The starting design was an 84-residue helical minibinder, modelled with its second and third helices lying against a largely helical face of a DNA-binding MarR family transcriptional regulator from Paenibacillaceae. Every structure and outcome here was computed, and none was measured in a laboratory.

Target sequence: MTDSSSYDLQRSVGFMLGTAYRKASALFQSRLKRFDITPEQWSILYQVDLADGLIQKEIAERAGKDRPTTTRILDHLERKELVARRTDKRDRRSFQVGITDKGRNLIRETLPIEIKSNEDVRSCMSEEEYETLMRLLIRIDHYTKDILERE

Starting binder sequence: MTEEEKQLAALRIALAKSEKEFKDLVEKLYKEGKISKEDYENLMKEIDFRFGPLFEGGYSPKTTKKTFEYIVKRMQRRIKKALQ

Folding the sequences together gives this model.
Amino acid sequence: MTDSSSYDLQRSVGFMLGTAYRKASALFQSRLKRFDITPEQWSILYQVDLADGLIQKEIAERAGKDRPTTTRILDHLERKELVARRTDKRDRRSFQVGITDKGRNLIRETLPIEIKSNEDVRSCMSEEEYETLMRLLIRIDHYTKDILERE
Amino acid sequence: MTEEEKQLAALRIALAKSEKEFKDLVEKLYKEGKISKEDYENLMKEIDFRFGPLFEGGYSPKTTKKTFEYIVKRMQRRIKKALQ
């Protein structure tokens, strides 16, 4: 396939991954309408609820997000009173993040919604297709990371 | 009874057993002096808070099971923290 006139950006890996992600995220968002939280904010809140007392670096790593994005989201969650920050006595450059009662209630009500949303997306494929998809996504992540590190 | 109803009935039994096991553990730790009275009361309230929605129903077997797995993980972490 060397005919450049037949190239279709809409079938490129980057376009397809972005489109699929946005649609899956939009499905979850549509089911979160009454909860005043976005899927990206929800994923951070989930990590805070799961392992209360994490520092921001750990939250970013668990959520698969860069640290500036994580900080911005935590600022929003704190303004919504869903989380609270506390300075780590042993390392003043770090903040421990705790979940509030309001945050725990939100996760309690929304976790089944996220699980259902994820299962609905998965239902379009067999278990074997799902495992292949996961393997390929991990491969793309690692290989692209390697390329970026060489440049 | 439908297959879904059979699965949910089995899950309700597992949920009740797990809830009881957590409550029994928290009671034991308190009686052994390993956690404070405040931690005992907070852990008991947390168990009811986390398990309650699953007993109310309205979820598929798969969603119930995955939510249950999250709750178990969360409760284990809370108990570990209280023991510190």
């Amino acid at each position: 396939m060397t005919d450049s006139s037949s190239y279709d950006l809409q079938r490129s890996v980057g376009f397809m991954l972005g489109t699929a992600y946005r649609k899956a995220s939009a499905l979850f968002q549509s089911r979160l309408k009454r909860f005043d939280i976005t899927p990206e904010q929800w994923s951070i809140l989930y990590q805070v609820d799961l392992a209360d007392g994490l520092i921001q670096k750990e939250i970013a790593e668990r959520a698969g997000k860069d640290r500036p994005t994580t900080t911005r989201i935590l600022d929003h969650l704190e303004r919504k009173e869903l989380v609270a920050r506390r300075t780590d006595k042993r390392d003043r450059r770090s903040f421990q993040v705790g979940i509030t009662d309001k945050g725990r209630n939100l996760i309690r009500e929304t976790l089944p919604i996220e699980i259902k949303s994820n299962e609905d997306v998965r239902s379009c494929m067999s278990e074997e297709e799902y495992e292949t998809l996961m393997r390929l996504l991990i491969r793309i992540d690692h290989y692209t990371k390697d390329i970026l590190e060489r440049e | 009874m439908t297959e879904e109803e059979k699965q949910l009935a089995a899950l309700r039994i597992a949920l009740a057993k797990s809830e009881k096991e957590f409550k029994d553990l928290v009671e034991k730790l308190y009686k052994e002096g390993k956690i404070s009275k405040e931690d005992y009361e907070n852990l008991m309230k947390e168990i009811d808070f986390r398990f309650g929605p699953l007993f109310e129903g309205g979820y598929s077997p798969k969603t119930t099971k995955k939510t249950f797995e999250y709750i178990v993980k969360r409760m284990q972490r809370r108990i570990k923290k209280a023991l510190q």

Binder helix 3 supplied most of the interface. Its Tyr70 rested against target Tyr46, Leu50 and Leu111 and hydrogen-bonded to target Asp49, which also formed salt bridges with binder Arg50 and Arg74. Binder Tyr59, Lys62, Thr63 and Lys66 covered the target's Pro112, Ile115 and Glu119, while at the far end binder Lys81 paired with target Asp52. From helix 2, binder Phe49 and Pro53 met a basic patch around target Arg104 and Arg108. Each mutant was made from the parent, meaning the best binder at that point.

## Mutant 1: F49E

F49E, in helix 2, was predicted to be harmful. The parent's phenylalanine lay against target Arg104, Asn105 and Arg108. Glutamate might seem a good match for two arginines, but the mutant could not be placed reliably on the target, suggesting that charge was a poor substitute for nonpolar bulk here. The edit was dropped.

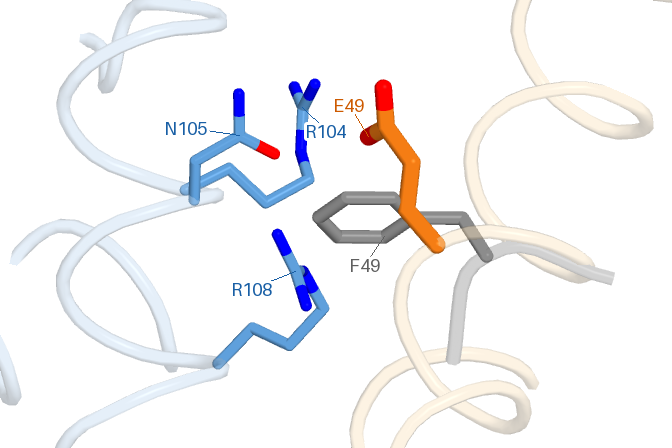
F49E beside target Arg104, Asn105 and Arg108, with the old side chain gray, the new one orange and the target's residues blue. In every panel, a dashed line is a polar contact in that particular model; the description keeps to bonds found in a majority of the models.

## Mutant 2: F49Y, Y59E, K66R

Together, F49Y, Y59E and K66R were predicted to be harmful, and the parent stood. They altered the helix 2 ring on the basic patch, the loop tyrosine on target Pro112, and the helix 3 lysine that touched target Ile115 and paired with Glu119. No dependable model of the complex emerged, so the new contacts were unknown and no single edit could be blamed.

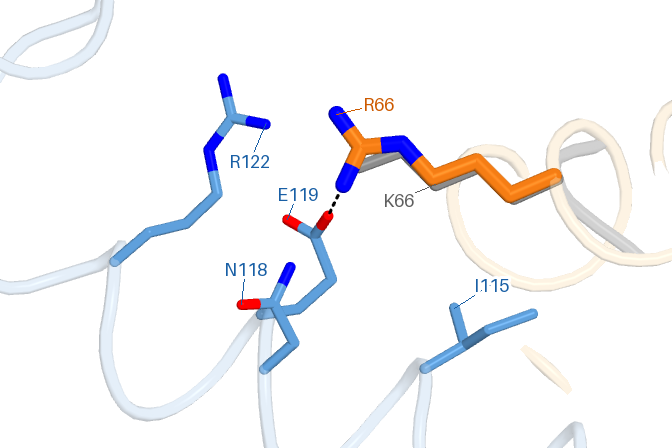
K66R with target Ile115, Asn118, Glu119 and Arg122.

## Mutant 3: R77N

R77N, late in helix 3, was predicted to be helpful. The arginine had leaned on target Leu50 and Ala51, but sat near the target's Arg62. Asparagine removed that meeting of positive charges and hydrogen-bonded to the Leu50 backbone, either of which could explain the gain. Elsewhere, the backbone of binder Phe49 gained a hydrogen bond to target Arg108, and binder Lys81 lost its salt bridge. This mutant became the parent.

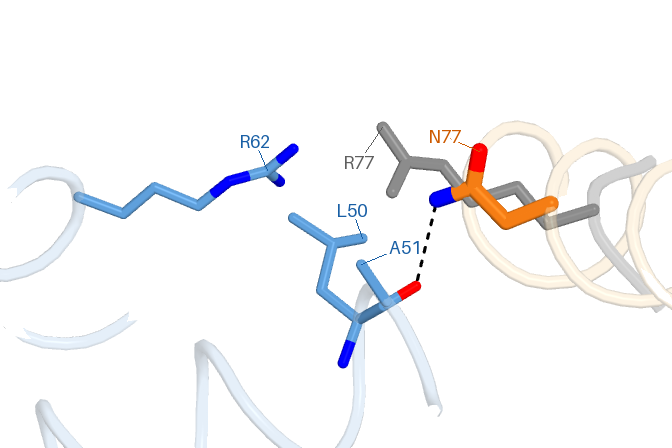
R77N near target Leu50, Ala51 and Arg62.

## Mutant 4: F49G, Y70F, R74P

The combination of F49G, Y70F and R74P was predicted to be very harmful and was discarded. Its position on the target was uncertain. It removed the helix 2 ring and both the hydroxyl and the guanidinium group with which helix 3 held target Asp49. Glycine and proline also tend to destabilize helices, so the fold may have suffered too.

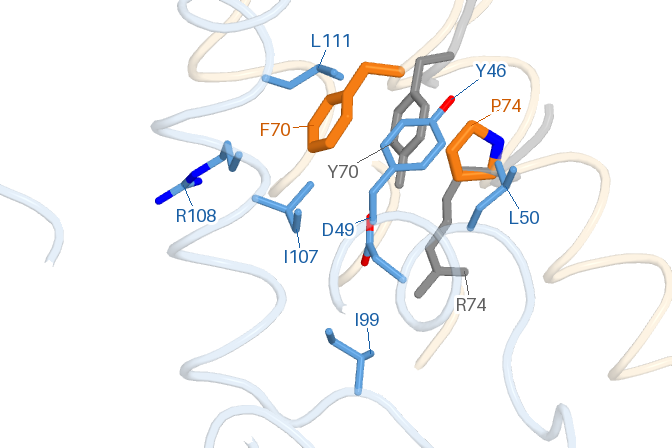
Y70F and R74P laid onto the parent's pose, near target Tyr46, Asp49, Leu50 and Leu111.

## Mutant 5: F49L

F49L was predicted to be harmless, about level with the parent, and was not adopted. Leucine kept the backbone hydrogen bond to target Arg108 but packed against target Asp101. Binder Lys45, Glu46 and Arg50 picked up contacts, while binder Pro53, Tyr70 and Lys73 gave some up. Set beside F49E, this suggested that a hydrophobic side chain could serve here without being aromatic.

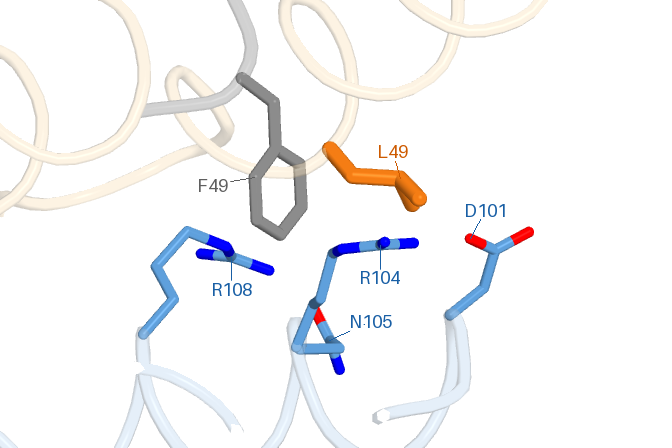
F49L among target Asp101, Arg104, Asn105 and Arg108.

## Mutant 6: E46D, K62R, R74P

E46D, K62R and R74P were predicted to be very harmful as a set, leaving the parent unchanged. Binder Glu46 had paired with target Arg104, and binder Lys62 had only grazed target Glu119. The mutant had no trustworthy placement. Proline was the likeliest culprit, since it lacks the backbone amide hydrogen that a helix needs, but it was never tested alone.

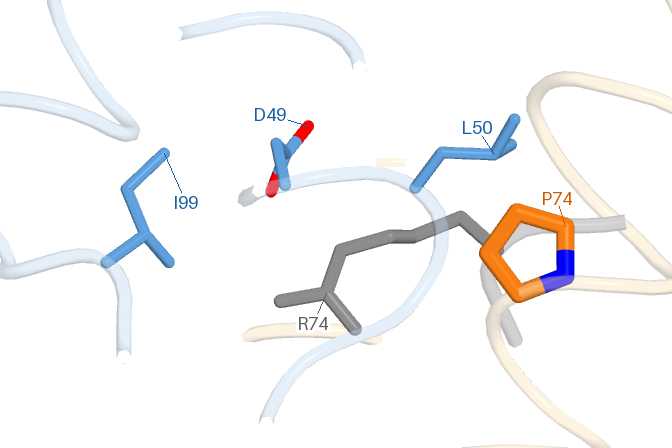
R74P with target Asp49, Leu50 and Ile99.

## Mutant 7: K62E, R74V

The helix 3 pair K62E and R74V was predicted to be very helpful, and both edits were carried forward. Valine gave up the arginine's bonds to target Asp49 but stayed against target Leu50. Binder Arg78 took over, forming a salt bridge with Asp49 and a hydrogen bond to its backbone, so the smaller side chain may have made room for a better-placed arginine. Binder Glu62 touched target Glu119 despite their like charges, which offered no obvious reason for a gain.

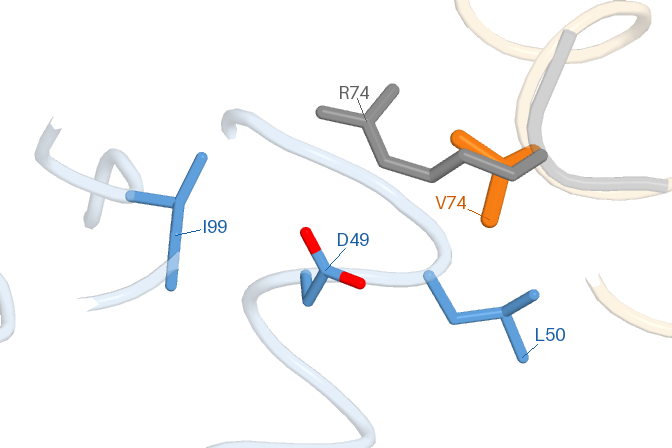
R74V beside target Asp49, Leu50 and Ile99.

## Mutant 8: L15A, S18A, E46D

Combining L15A, S18A and E46D was predicted to be harmful, so none was kept. The two helix 1 positions had no lasting contact with the target before or after. Binder Asp46 preserved the salt bridge to target Arg104, and binder Lys45 gained one to target Asp101. The contacts did not explain the decline.

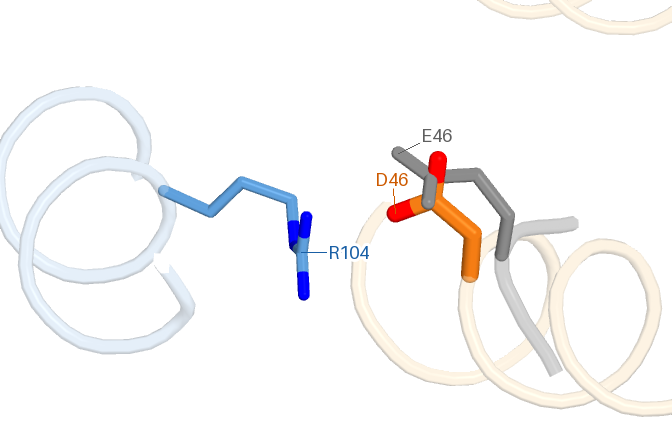
E46D next to target Arg104.

## Mutant 9: E62K, R78F

E62K with R78F was predicted to be very harmful and was rejected. The restored lysine formed a salt bridge with target Glu119, but phenylalanine only brushed target Asp49 and Asp52, where the arginine had been well engaged. Binder Phe49 also lost its backbone hydrogen bond, and binder Tyr70 its contact with target Ile107. Losing the arginine at this acidic site probably outweighed the recovered charge pair.

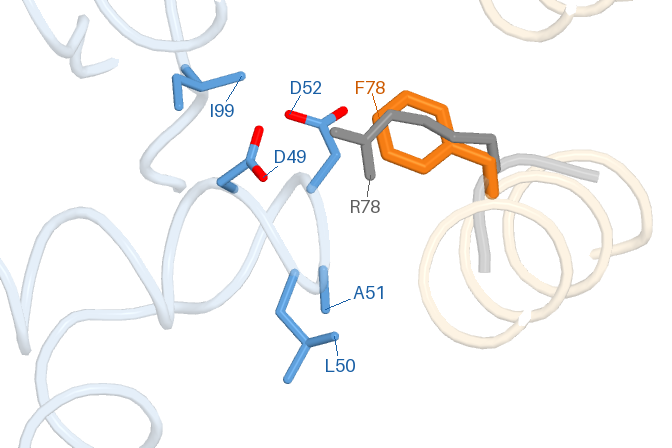
R78F near target Asp49, Leu50, Ala51 and Asp52.

## Mutant 10: F49E, R50W

In helix 2, F49E plus R50W was predicted to be very harmful, and the parent was retained. Both new side chains settled against target Arg108, the glutamate forming a salt bridge. Gone were the phenylalanine's broader packing, binder Arg50's bridge to target Asp49, and binder Pro53's contact with Arg108. Since F49E had been harmful alone in an earlier parent, the tryptophan's share was unclear.

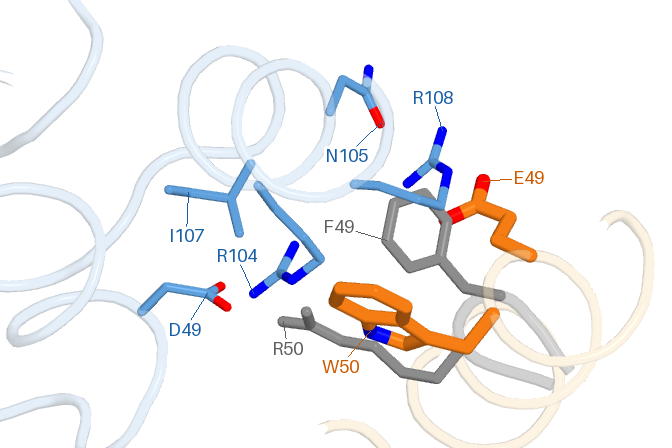
F49E and R50W with target Asp49, Arg104, Asn105 and Arg108.

## Mutant 11: T67F, V74N, R78E

T67F, V74N and R78E, all in helix 3, were predicted to be very harmful together and went no further. Phenylalanine made fuller contact with target Leu111 and Pro112 than threonine had. However, asparagine traded packing on target Leu50 for a hydrogen bond to the target's Asp49 backbone, and glutamate held none of the arginine's contacts. Reversing the charge beside target Asp49 and Asp52 was a plausible cause.

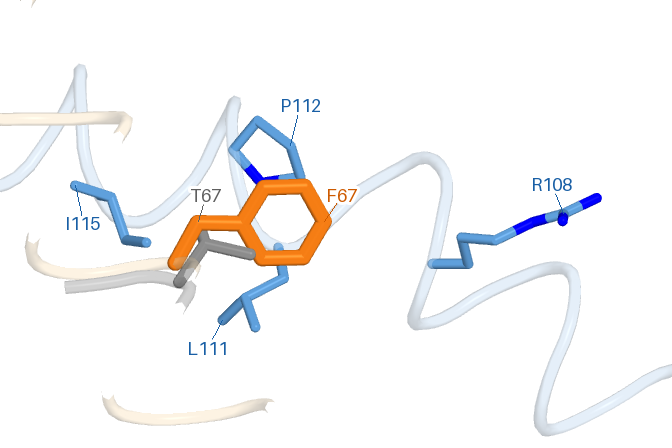
T67F among target Arg108, Leu111, Pro112 and Ile115.

## Mutant 12: T63I, V74L, K81N

The helix 3 edits T63I, V74L and K81N were predicted to be helpful, giving a new parent. Isoleucine stayed on target Pro112 but lost the threonine's contacts with Ile115 and Glu119. Leucine reached target Asp49 as well as Leu50. Asparagine hydrogen-bonded to the backbone of target Asp52, replacing a salt bridge that the lysine had by then regained, and binder Asn77 came against target Ala51. Fuller packing by the leucine may have contributed, though no edit was isolated.

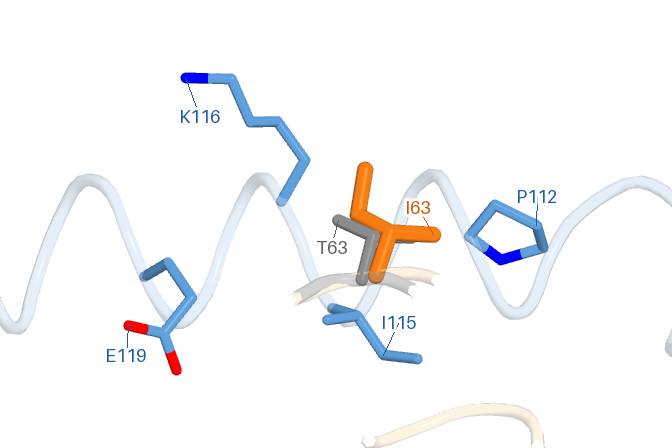
T63I beside target Pro112, Ile115, Lys116 and Glu119.

## Mutant 13: I71V

I71V was predicted to be harmless but no improvement, so the parent stayed. Neither side chain at this helix 3 position made persistent contact with the target, consistent with the loss of a methyl group mattering little. Binder Ile63 gained a contact with target Lys116 without evident benefit.

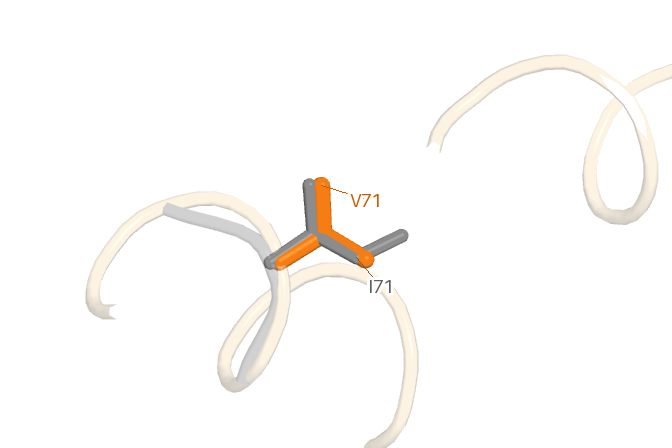
I71V, with no target residue near enough to be drawn.

## Mutant 14: E62N

On its own, E62N was predicted to be neutral, and it was not taken up. Asparagine touched target Glu119 as glutamate had, without the like charge. That repulsion therefore seemed to cost little, and a negative charge at the start of helix 3 appeared unnecessary.

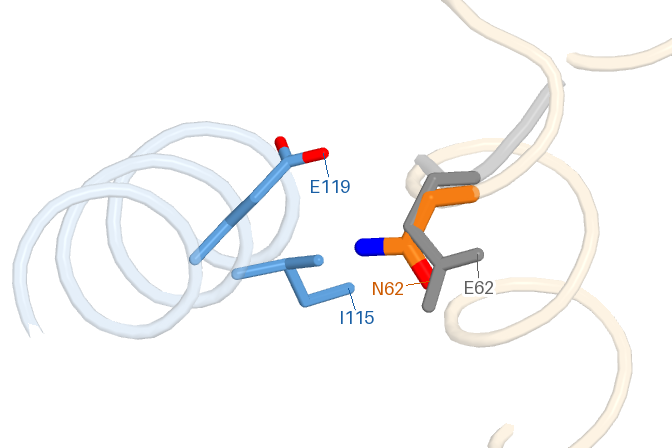
E62N with target Ile115 and Glu119.

## Mutant 15: R50D, K66V, L74N

The mutant carrying R50D, K66V and L74N was predicted to be very harmful and was set aside. Aspartate lost the arginine's salt bridge to target Asp49, while valine kept the lysine's contact with target Ile115. Asparagine again exchanged nonpolar packing for a hydrogen bond to the Asp49 backbone. Helix 2's contacts also shifted, with binder Phe49 leaving target Arg104 and binder Pro53 leaving target Arg108. Either R50D or L74N could have driven the loss.

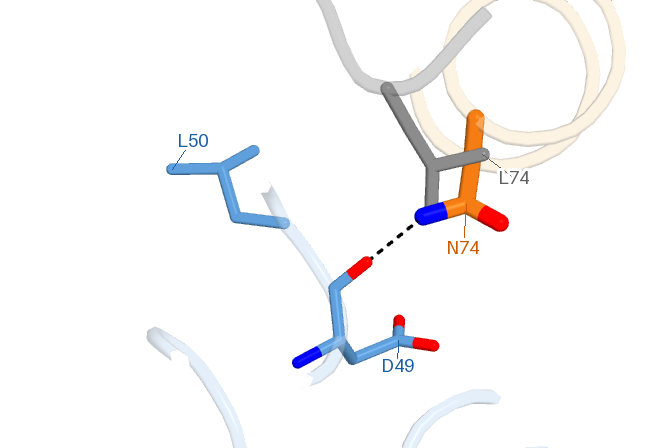
L74N beside target Asp49 and Leu50.

## Mutant 16: E46Q, R78K

E46Q and R78K were jointly predicted to be very harmful, and neither was kept. Glutamine scarcely reached target Arg104, which the glutamate had held in a salt bridge. Lysine paired with target Asp52 but reproduced neither of the arginine's bonds to target Asp49. Positive charge alone may not replace the reach and hydrogen bonding of arginine, although E46Q could share the blame.

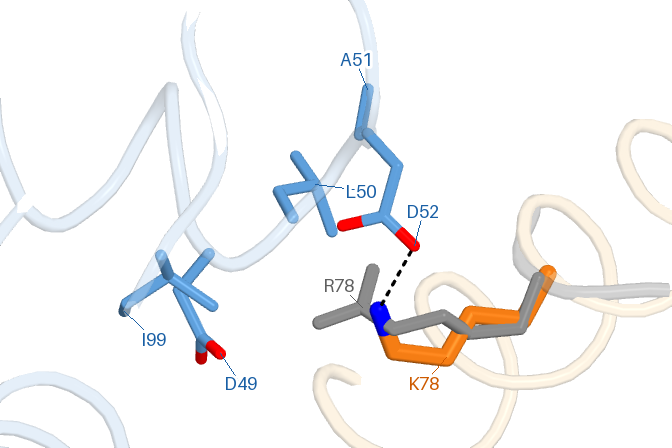
R78K near target Asp49, Leu50, Ala51 and Asp52.

## Mutant 17: F49R, E62M, Y70W

Made together, F49R, E62M and Y70W were predicted to be very harmful, and the parent held. The complex could not be modelled with confidence, so any explanation was tentative. Tryptophan may have been too large for the tyrosine's site among target Tyr46, Leu50, Ile107 and Leu111, and arginine brought positive charge to an already basic patch. Methionine fell at a position that had tolerated change.

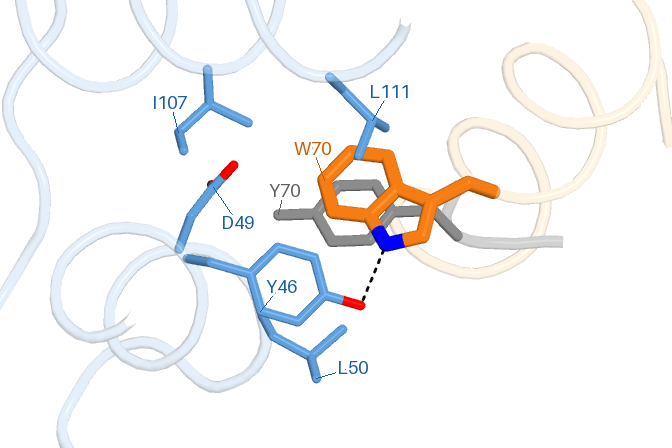
Y70W among target Tyr46, Asp49, Leu50, Ile107 and Leu111.

## The resulting design

Mutant 12 was the best design overall and was predicted to be far better than the start, from which it differed by K62E, T63I, R74L, R77N and K81N.

Final binder sequence: MTEEEKQLAALRIALAKSEKEFKDLVEKLYKEGKISKEDYENLMKEIDFRFGPLFEGGYSPEITKKTFEYIVKLMQNRIKNALQ

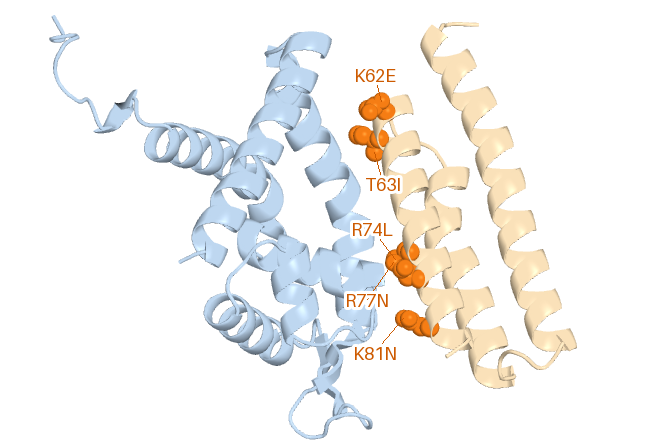
The whole final complex, with the target pale blue, the binder pale orange and side chains that differ from the start as orange spheres.

## What the predictions favored

The predictions favored a helix 3 that covered the target's Leu50 with nonpolar side chains while satisfying the neighboring Asp49. Binder Tyr70 did both, also reaching target Tyr46, Ile107 and Leu111. The better designs had valine or leucine at binder position 74 and arginine at 78 to engage Asp49. Short, neutral asparagines at 77 and 81 hydrogen-bonded to the target backbone, and R77N was the only edit predicted to help in isolation.

On helix 2, the predictions favored phenylalanine or leucine at binder position 49, flanked by Glu46 pairing with target Arg104 and Arg50 pairing with target Asp49. Binder Tyr59, Ile63 and Lys66 extended the interface over target Pro112 and Ile115. Binder position 62 accepted glutamate or asparagine, and 71 accepted isoleucine or valine.

The clearest edit to avoid was glutamate at binder position 49. Proline or asparagine at 74, and replacements of binder Glu46, Arg50, Tyr70 or Arg78, appeared only in harmful combinations, so their individual costs remained uncertain. Overall, the predictions did not favor gaining a salt bridge or hydrogen bond at the expense of nonpolar packing at 49 and 74, or of Arg78's hold on target Asp49.